# Designing a minibinder for General stress protein 26

An arginine projects from a strand of the bacterial target, General stress protein 26, placing a positive charge near a tyrosine and a leucine. A 94-residue minibinder is modelled against this site. Nothing here has been measured: the structures and all effects on binding are computed predictions.

Target sequence: MKLPPLTDQELKPFLEEGLWVAKLATMNKDGTIRITPMTYAVDDGDIIFSTWKNSDAVRNTRRDGTASVLIDKADQPYAGVHYKGHACVLDDDITAEQYGDWFQRYIGDHEQAVESYEFLVGLGIGERAFIRFHPTEAVTWDFAKIPG

Starting binder: SKKKKIKKILKFLKKFRKNPRLMHAFIIQLQPFVDDDDDDDDDDESEFSSLVRYYSYMSFSSFKNNFPLIYEQFKKILDKLLDEDDDDDDDDDD

Predicted complex (target, then binder):
């Protein structure tokens, strides 16, 4: 049985209202795959990730932008999206305000997002970086549409 | 230095005592900090890293449902680290 999809009109609210855990798959130097759990934001159909500049996800993405992203509801009724696409590291100076603009829904509100980003920067464990993921293919499912 | 950063993180996590969504989101963003393979020194650092790795993959629904226990696990690590500071202050080479 083919699973009913999330329609295009349903997908954006699903991602923005659900605030799921994204799983970003990137390729290591040795050809193996790394899967990293990520918070995310949606921007003009792309997926934005925030992480540490010295992380494996950033190093992998700079070397080879081929990536996959899984974002799903882990509780019944199950729903989700599996993306294939291309990721790039954003080299522009991204401000706490821009983080707030992107992540305010995930964090709660814009002020909290700005403050939490400033705290992450202030930890002194590394510089922050952003990854923009552009989907080229999507497979979706929505178990709420299955009778029962 | 690493232990000092972990203590700083744990003190900040106390602010999320009543906000499981923010704590979960923050833990997810810490996952790369604990994925470095050089966090292998003492028991408290290993325990912190294991909890961050474990909970960063957990769904928010499960995290929320278990939040009081999860918060207490992190609080216990902080309490141990603060006790070590008191012992260090008491053992200050004088």
């Amino acid at each position: 049985m083919k699973l009913p999809p999330l329609t295009d009109q349903e997908l954006k609210p699903f991602l923005e209202e659900g605030l799921w855990v994204a799983k970003l798959a990137t390729m290591n130097k040795d050809g193996t795959i790394r899967i990293t759990p990520m918070t995310y934001a949606v921007d003009d159909g792309d997926i934005i990730f925030s992480t540490w500049k010295n992380s494996d996800a950033v190093r992998n993405t700079r070397r080879d932008g081929t990536a996959s992203v899984l974002i799903d509801k882990a509780d019944q009724p199950y729903a989700g999206v599996h993306y294939k696409g291309h990721a790039c590291v954003l080299d522009d100076d991204i401000t706490a305000e821009q983080y707030g603009d992107w992540f305010q829904r995930y964090i709660g509100d814009h002020e909290q997002a700005v403050e939490s980003y400033e705290f992450l920067v202030g930890l002194g464990i590394g510089e922050r970086a952003f990854i923009r993921f552009h989907p080229t293919e999507a497979v979706t499912w929505d178990f709420a549409k299955i009778p029962g | 230095s690493k232990k000092k950063k972990i203590k700083k993180i744990l003190k900040f996590l106390k602010k999320f005592r009543k906000n499981p969504r923010l704590m979960h989101a923050f833990i997810i963003q810490l996952q790369p900090f604990v994925d470095d393979d050089d966090d292998d020194d003492d028991d408290d650092e290993s325990e912190f890293s294991s909890l961050v790795r474990y909970y960063s993959y957990m769904s928010f629904s499960s995290f929320k449902n278990n939040f009081p226990l999860i918060y207490e696990q992190f609080k216990k690590i902080l309490d141990k680290l603060l006790d070590e500071d008191d012992d260090d202050d008491d053992d200050d080479d004088d």

The binder's second helix runs across the site, presenting Gln29 to that arginine, the target's Arg128. Its first helix lies against target Phe119, Leu123 and Ile125. Each design is made from, and compared with, the best so far, called the incumbent.

## A loop at the edge

What happens with Met58Phe, in a binder loop?

Result: The swap is predicted to be tolerated, with no real change, and the starting design remains the incumbent. Methionine and phenylalanine both only graze target Val21, which suggests that neither contributes much.

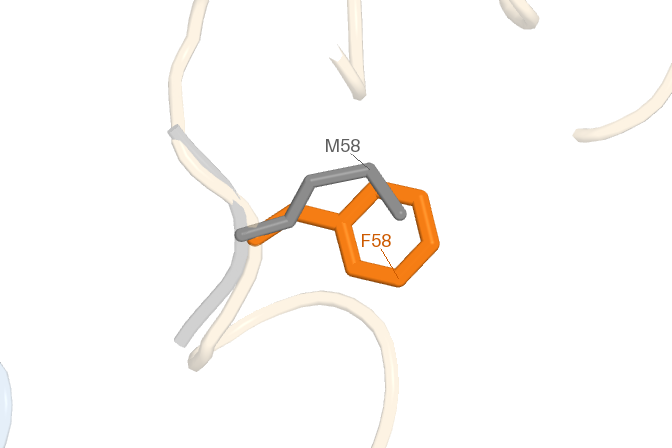
Met58Phe, with the old side chain gray and the new one orange; target residues, blue in close-ups, are too distant to appear here. Here and below, any dashes link polar atoms that lie close in one sampled model; the text goes by what most predictions agree on, which may be fewer bonds.

## The middle of the second helix

How does the binder respond to Gln29Phe?

Result: Predicted affinity is lower, so the swap is dropped. Glutamine hydrogen-bonds to target Tyr99 and Arg128 and rests against Leu120. Phenylalanine lies against the same residues and has a backbone hydrogen bond to Arg128, but its ring cannot replace the side-chain bonds, a likely source of the cost.

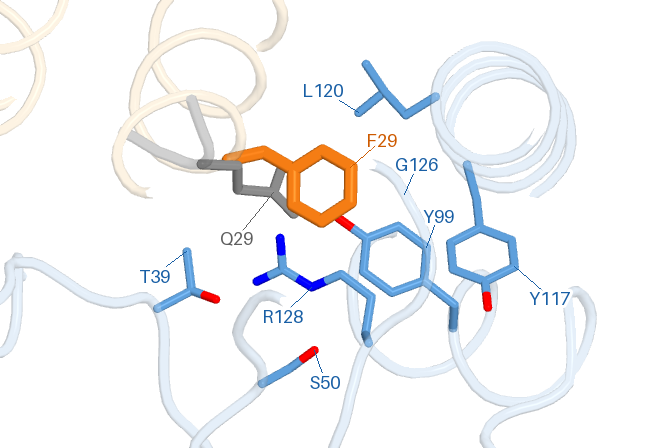
Gln29Phe among target Thr39, Tyr99, Leu120 and Arg128.

What about Gln29Leu together with Phe12Ile in the first helix?

Result: The pair is predicted to be severely damaging and is discarded. In the incumbent, binder Phe12 meets target Phe119 while Gln29 makes its hydrogen bonds. The new design cannot be placed reliably on the target, so its contacts are unknown. Leucine's lack of a polar group may matter, but either swap could be responsible.

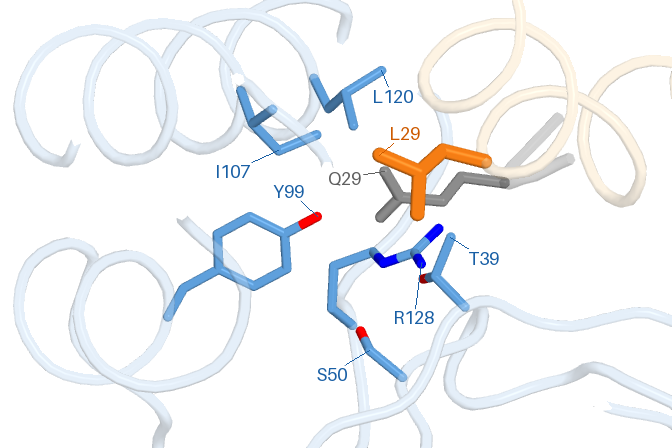
Gln29Leu with target Tyr99, Ile107, Leu120 and Arg128.

What comes of shortening neighboring side chains with Ile28Val and Gln29Ala?

Result: This design comes out far behind in the prediction, and the incumbent stays. Valine keeps isoleucine's contacts with target Val21, Met38 and Thr39. Alanine gives up glutamine's hydrogen bonds and merely brushes target Trp52 and Leu120, making it the likelier cause, though the swaps are not separated.

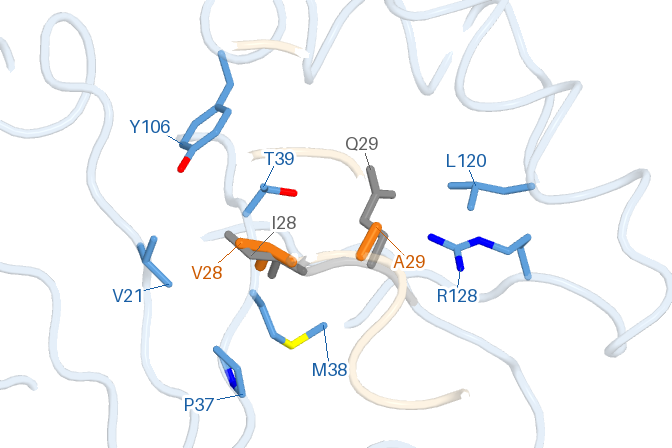
Ile28Val and Gln29Ala with target Val21, Met38, Thr39 and Arg128.

How does Gln29Trp fare?

Result: Predicted affinity is about level, and glutamine stays. Tryptophan fits against target Tyr99, Ser116, Leu120 and Arg128 while preserving a hydrogen bond to Tyr99. There appears to be room for a large ring, and the indole NH may explain why this one is accepted more readily than phenylalanine.

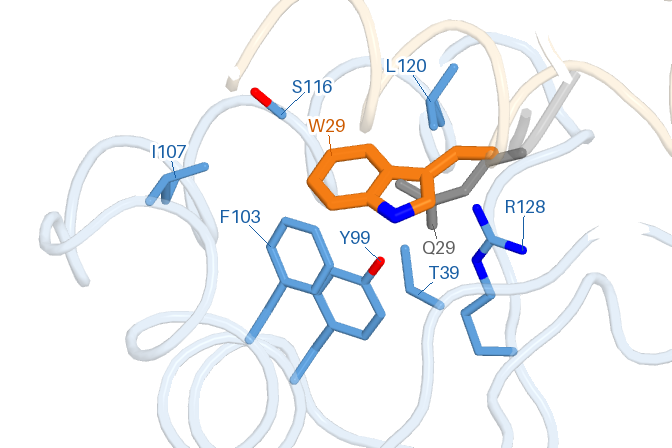
Gln29Trp among target Tyr99, Ser116, Leu120 and Arg128.

What if Gln29His is paired with Ile9Leu in the first helix?

Result: The pair is computed to be neutral and is not adopted. Histidine hydrogen-bonds to target Thr39 and Tyr99, again consistent with a polar group suiting this spot. Leu9 retains the contact with target Leu123 and adds Ile125, while binder Lys5 loses its hold on target Gly124 and Ile125. Gains and losses may cancel.

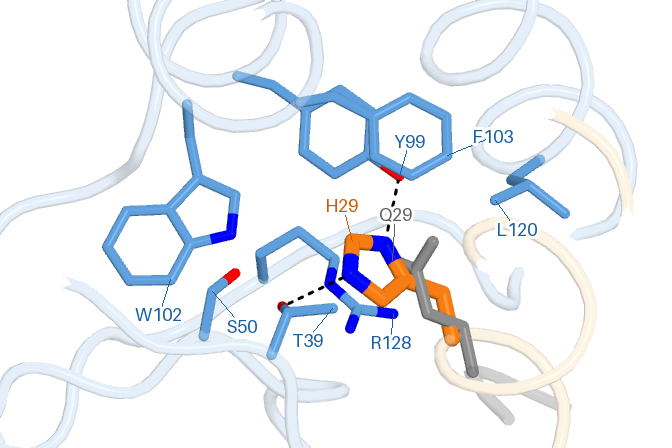
Gln29His with target Thr39, Tyr99, Phe103 and Arg128.

## Along the second helix and the facing strands

What does Gln31Phe do, farther along the second helix?

Result: The swap is predicted to be advantageous, and this design becomes the incumbent. Glutamine touches only target Pro37, whereas phenylalanine covers both Thr36 and Pro37. Aromatic faces often sit well against proline rings, a plausible reason for the gain. Binder Ser56 also comes into contact with Pro37.

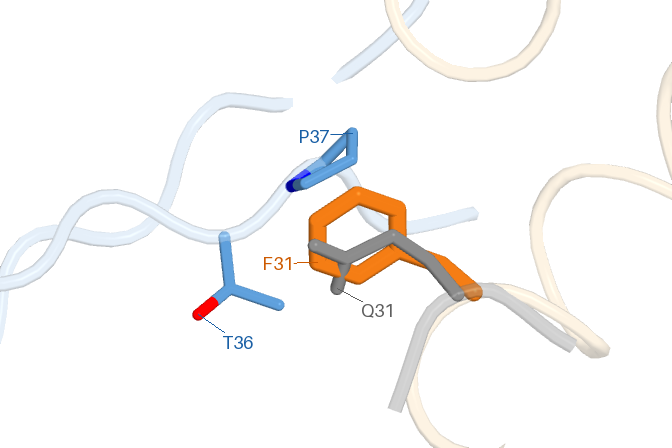
Gln31Phe beside target Thr36 and Pro37.

How do Ala25Arg and Phe31Leu act together on this helix?

Result: The design is much less likely to bind, by the model, so Ala25 and Phe31 remain. Leucine keeps target Pro37 but loses Thr36. Where alanine simply rests on target Tyr106, arginine also reaches Ile107 and hydrogen-bonds to the Leu19 backbone. Meanwhile binder Gln29 loses its bond to target Arg128. Crowding at position 25 and reduced coverage at 31 could both contribute.

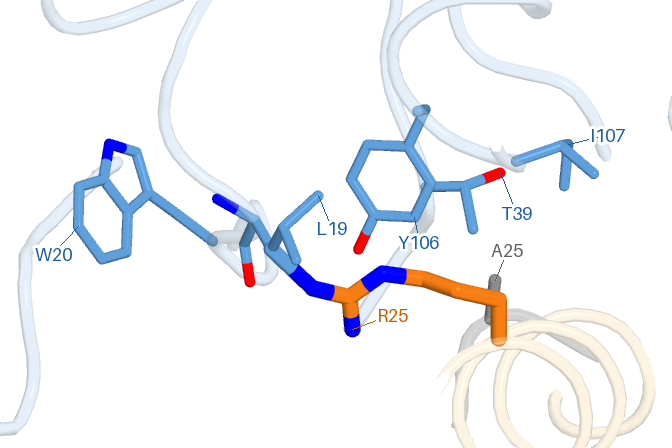
Ala25Arg with target Leu19, Tyr106 and Ile107.

What follows from combining Phe26Ile with Gln29Glu?

Result: Predicted affinity is higher, and both swaps join Phe31 in the incumbent. Glutamate keeps the hydrogen bond to target Tyr99, adds one to Thr39 and forms a salt bridge with Arg128. Isoleucine scarcely reaches target Ser116, whereas Phe26 lay against Ser116, Phe119 and Leu120. The charge pairing is an appealing explanation, but neither swap is tested alone.

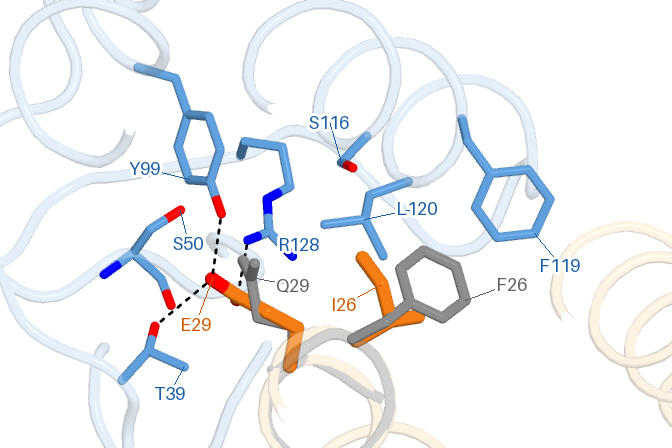
Gln29Glu and Phe26Ile with target Thr39, Tyr99, Phe119 and Arg128.

What is the effect of Ser56Trp, in the binder's third helix?

Result: It is computed to be strongly unfavorable, and serine stays. Both side chains touch only target Pro37. Elsewhere, binder Glu29 loses its hydrogen bond to target Tyr99, and binder Lys8 parts from target Gly122 and Leu123. The bulky ring may shift how the whole binder sits.

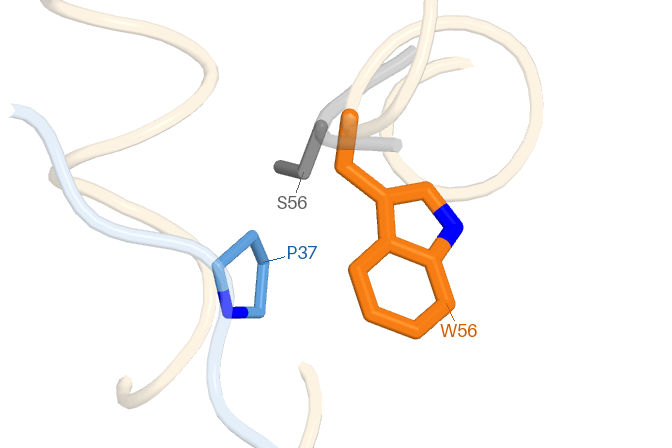
Ser56Trp beside target Pro37.

How do Phe33Thr and Asp35Tyr fare near the end of the second helix?

Result: They come out behind in the prediction and are not kept. Threonine maintains phenylalanine's contact with target Ile125 and adds Trp52. Tyrosine leans on target Arg34 but cannot reproduce aspartate's salt bridge. Losing that charge, or the large nonpolar surface at position 33, could account for the decline.

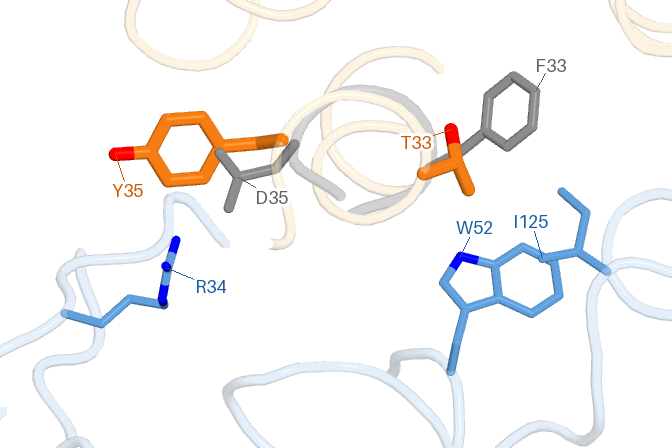
Phe33Thr and Asp35Tyr with target Arg34, Trp52 and Ile125.

## Acidic positions on the binder

Does Asp40Ala, in the acidic loop after the second helix, change anything?

Result: The prediction is essentially unchanged, as is the incumbent. Neither residue makes lasting contact with the target, so this charge seems to play little part in the interface.

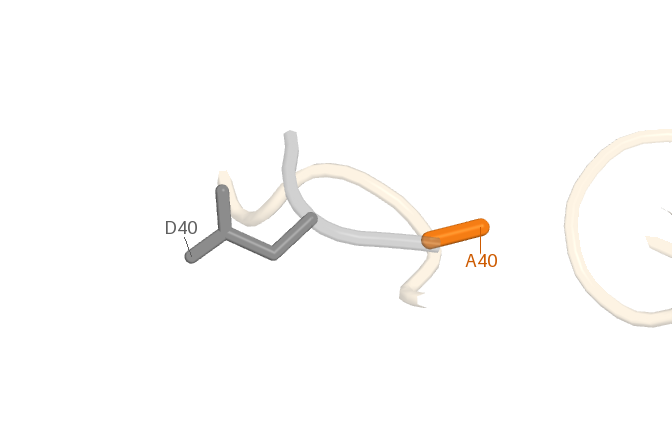
Asp40Ala, with no target residue near enough to draw.

What if the glutamate moves one helical turn, through Ala25Glu and Glu29Ser?

Result: The move is predicted to be damaging and is set aside. Glu25 keeps alanine's contact with target Tyr106, reaches Thr39 and Ile107, and takes over the hydrogen bond to Tyr99. Ser29 makes only a backbone hydrogen bond to target Trp52. The salt bridge to Arg128 is gone, suggesting that the acid's placement matters, although added bulk at 25 may also hurt.

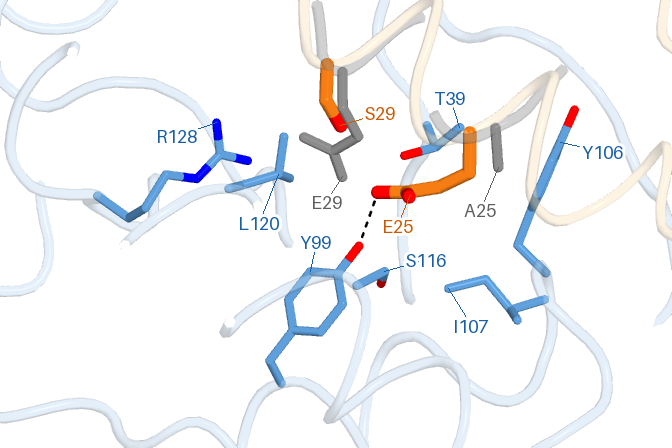
Glu29Ser and Ala25Glu with target Thr39, Tyr99, Tyr106 and Arg128.

What happens when Asp35Glu accompanies Phe60Leu in the fourth helix?

Result: By the model, binding is about equally likely, and the incumbent stands. Glutamate, like aspartate, forms a salt bridge with target Arg34 while sitting near the negative charge of target Asp56. Leucine replaces phenylalanine against target Leu19. Each swap seems to preserve the relevant chemistry.

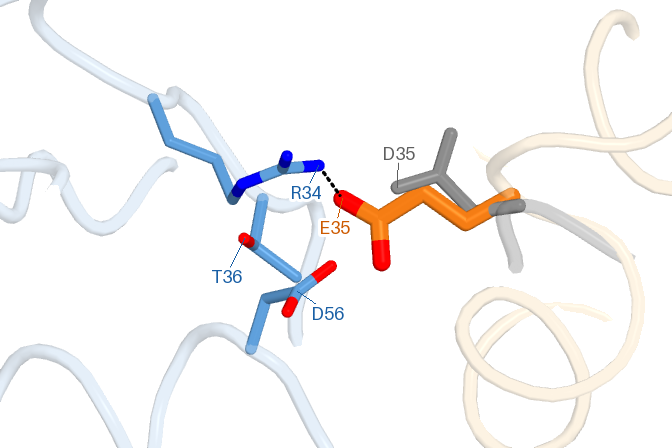
Asp35Glu with target Arg34, Thr36 and Asp56.

## The flanks of the interface

How does Lys5Leu affect the first helix?

Result: It is predicted to be tolerated without benefit, so lysine remains. Lysine lies against target Ile125, and leucine touches Leu123 as well. Lysine's long hydrocarbon stem may already supply what this edge can use.

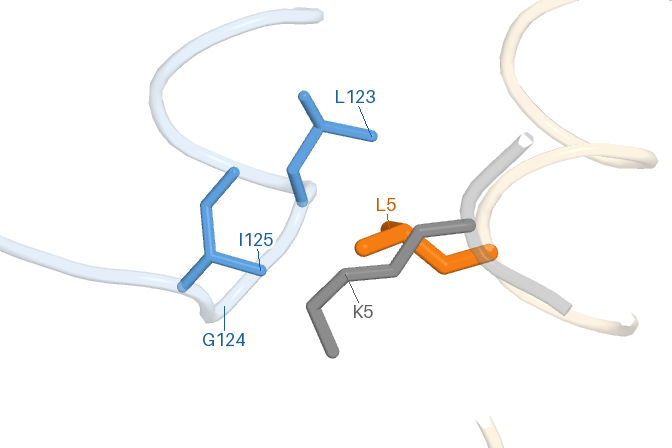
Lys5Leu beside target Leu123, Gly124 and Ile125.

What does Tyr57Ser do in the third helix?

Result: The design comes out roughly even in the prediction and is not carried forward. Tyrosine hydrogen-bonds to the backbone of target Ile35 and rests on Pro37, while serine only skims Pro37. Binder Arg21 gains a contact with target Ile107, but the contacts do not clearly explain why the loss costs so little.

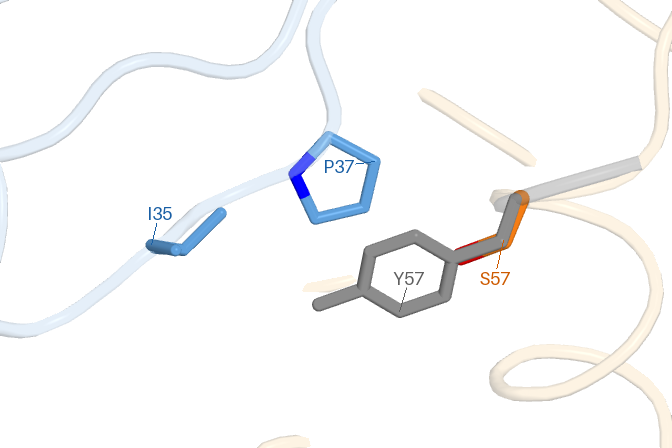
Tyr57Ser with target Ile35 and Pro37.

What comes of Leu22Phe, early in the second helix?

Result: This swap is computed to be unfavorable, and leucine stays. Phenylalanine keeps leucine's contact with target Ile107 and adds Gln112 and Ser116. However, neighboring binder Arg21 loses its hydrogen bonds to the backbone of target Arg105 and Tyr106. The larger ring may gain its packing by displacing that neighbor.

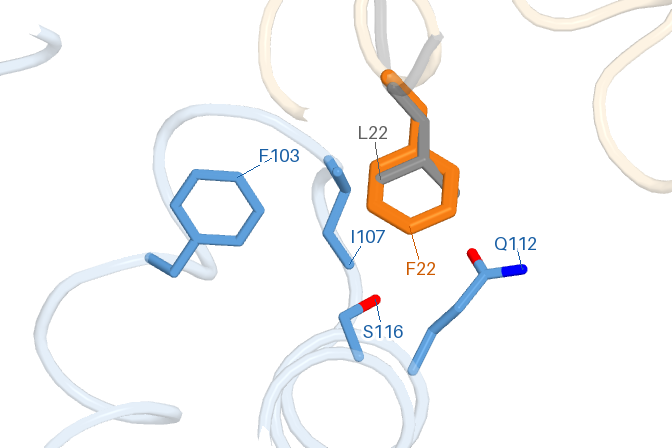
Leu22Phe among target Phe103, Ile107, Gln112 and Ser116.

## The whole interface

The best design carries Phe26Ile, Gln29Glu and Gln31Phe. It comes out far ahead of the starting binder in the prediction, and its interface is modelled with confidence.

Final binder: SKKKKIKKILKFLKKFRKNPRLMHAIIIELFPFVDDDDDDDDDDESEFSSLVRYYSYMSFSSFKNNFPLIYEQFKKILDKLLDEDDDDDDDDDD

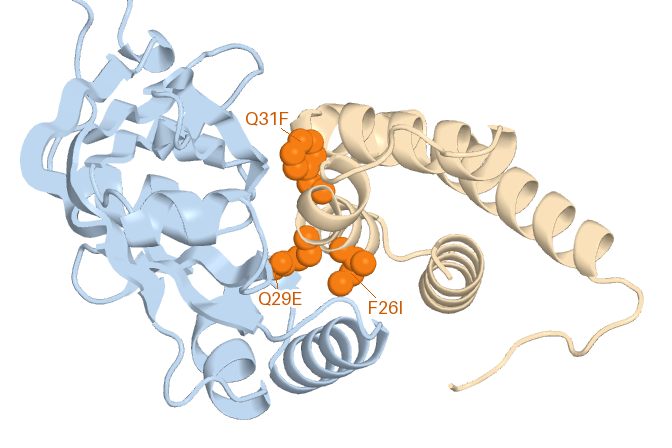
The final complex, with the target pale blue, the binder pale orange and side chains that differ from the start as orange spheres.

The predictions favor an interface carried by the binder's second helix, with a polar center and nonpolar surroundings. At position 29 they favor a side chain that can hydrogen-bond to target Tyr99. The best design uses glutamate, introduced alongside Ile26, which also engages target Thr39 and Arg128. At position 31 they favor phenylalanine spread over target Thr36 and Pro37.

Around this center, the favored binder keeps a small Ala25 against target Tyr106, Leu22 against Ile107, and Arg21 bonded to the nearby target backbone. An acid at position 35 pairs with target Arg34, and either length appears to serve. Nonpolar Ile9, Phe12 and Phe33 cover the target's Phe119, Leu123 and Ile125 patch, though their individual contributions are not established. The swaps tried at binder positions 5, 40, 57, 58 and 60 leave predicted affinity about the same.

The predictions argue against phenylalanine at 22 or 29 and tryptophan at 56. Paired swaps also cast doubt on short or purely nonpolar residues at 29, long charged ones at 25, and giving up Phe33 together with the acid at 35. In these models, extra bulk is a poor trade when it disturbs the hydrogen bonds of binder Arg21 or Glu29.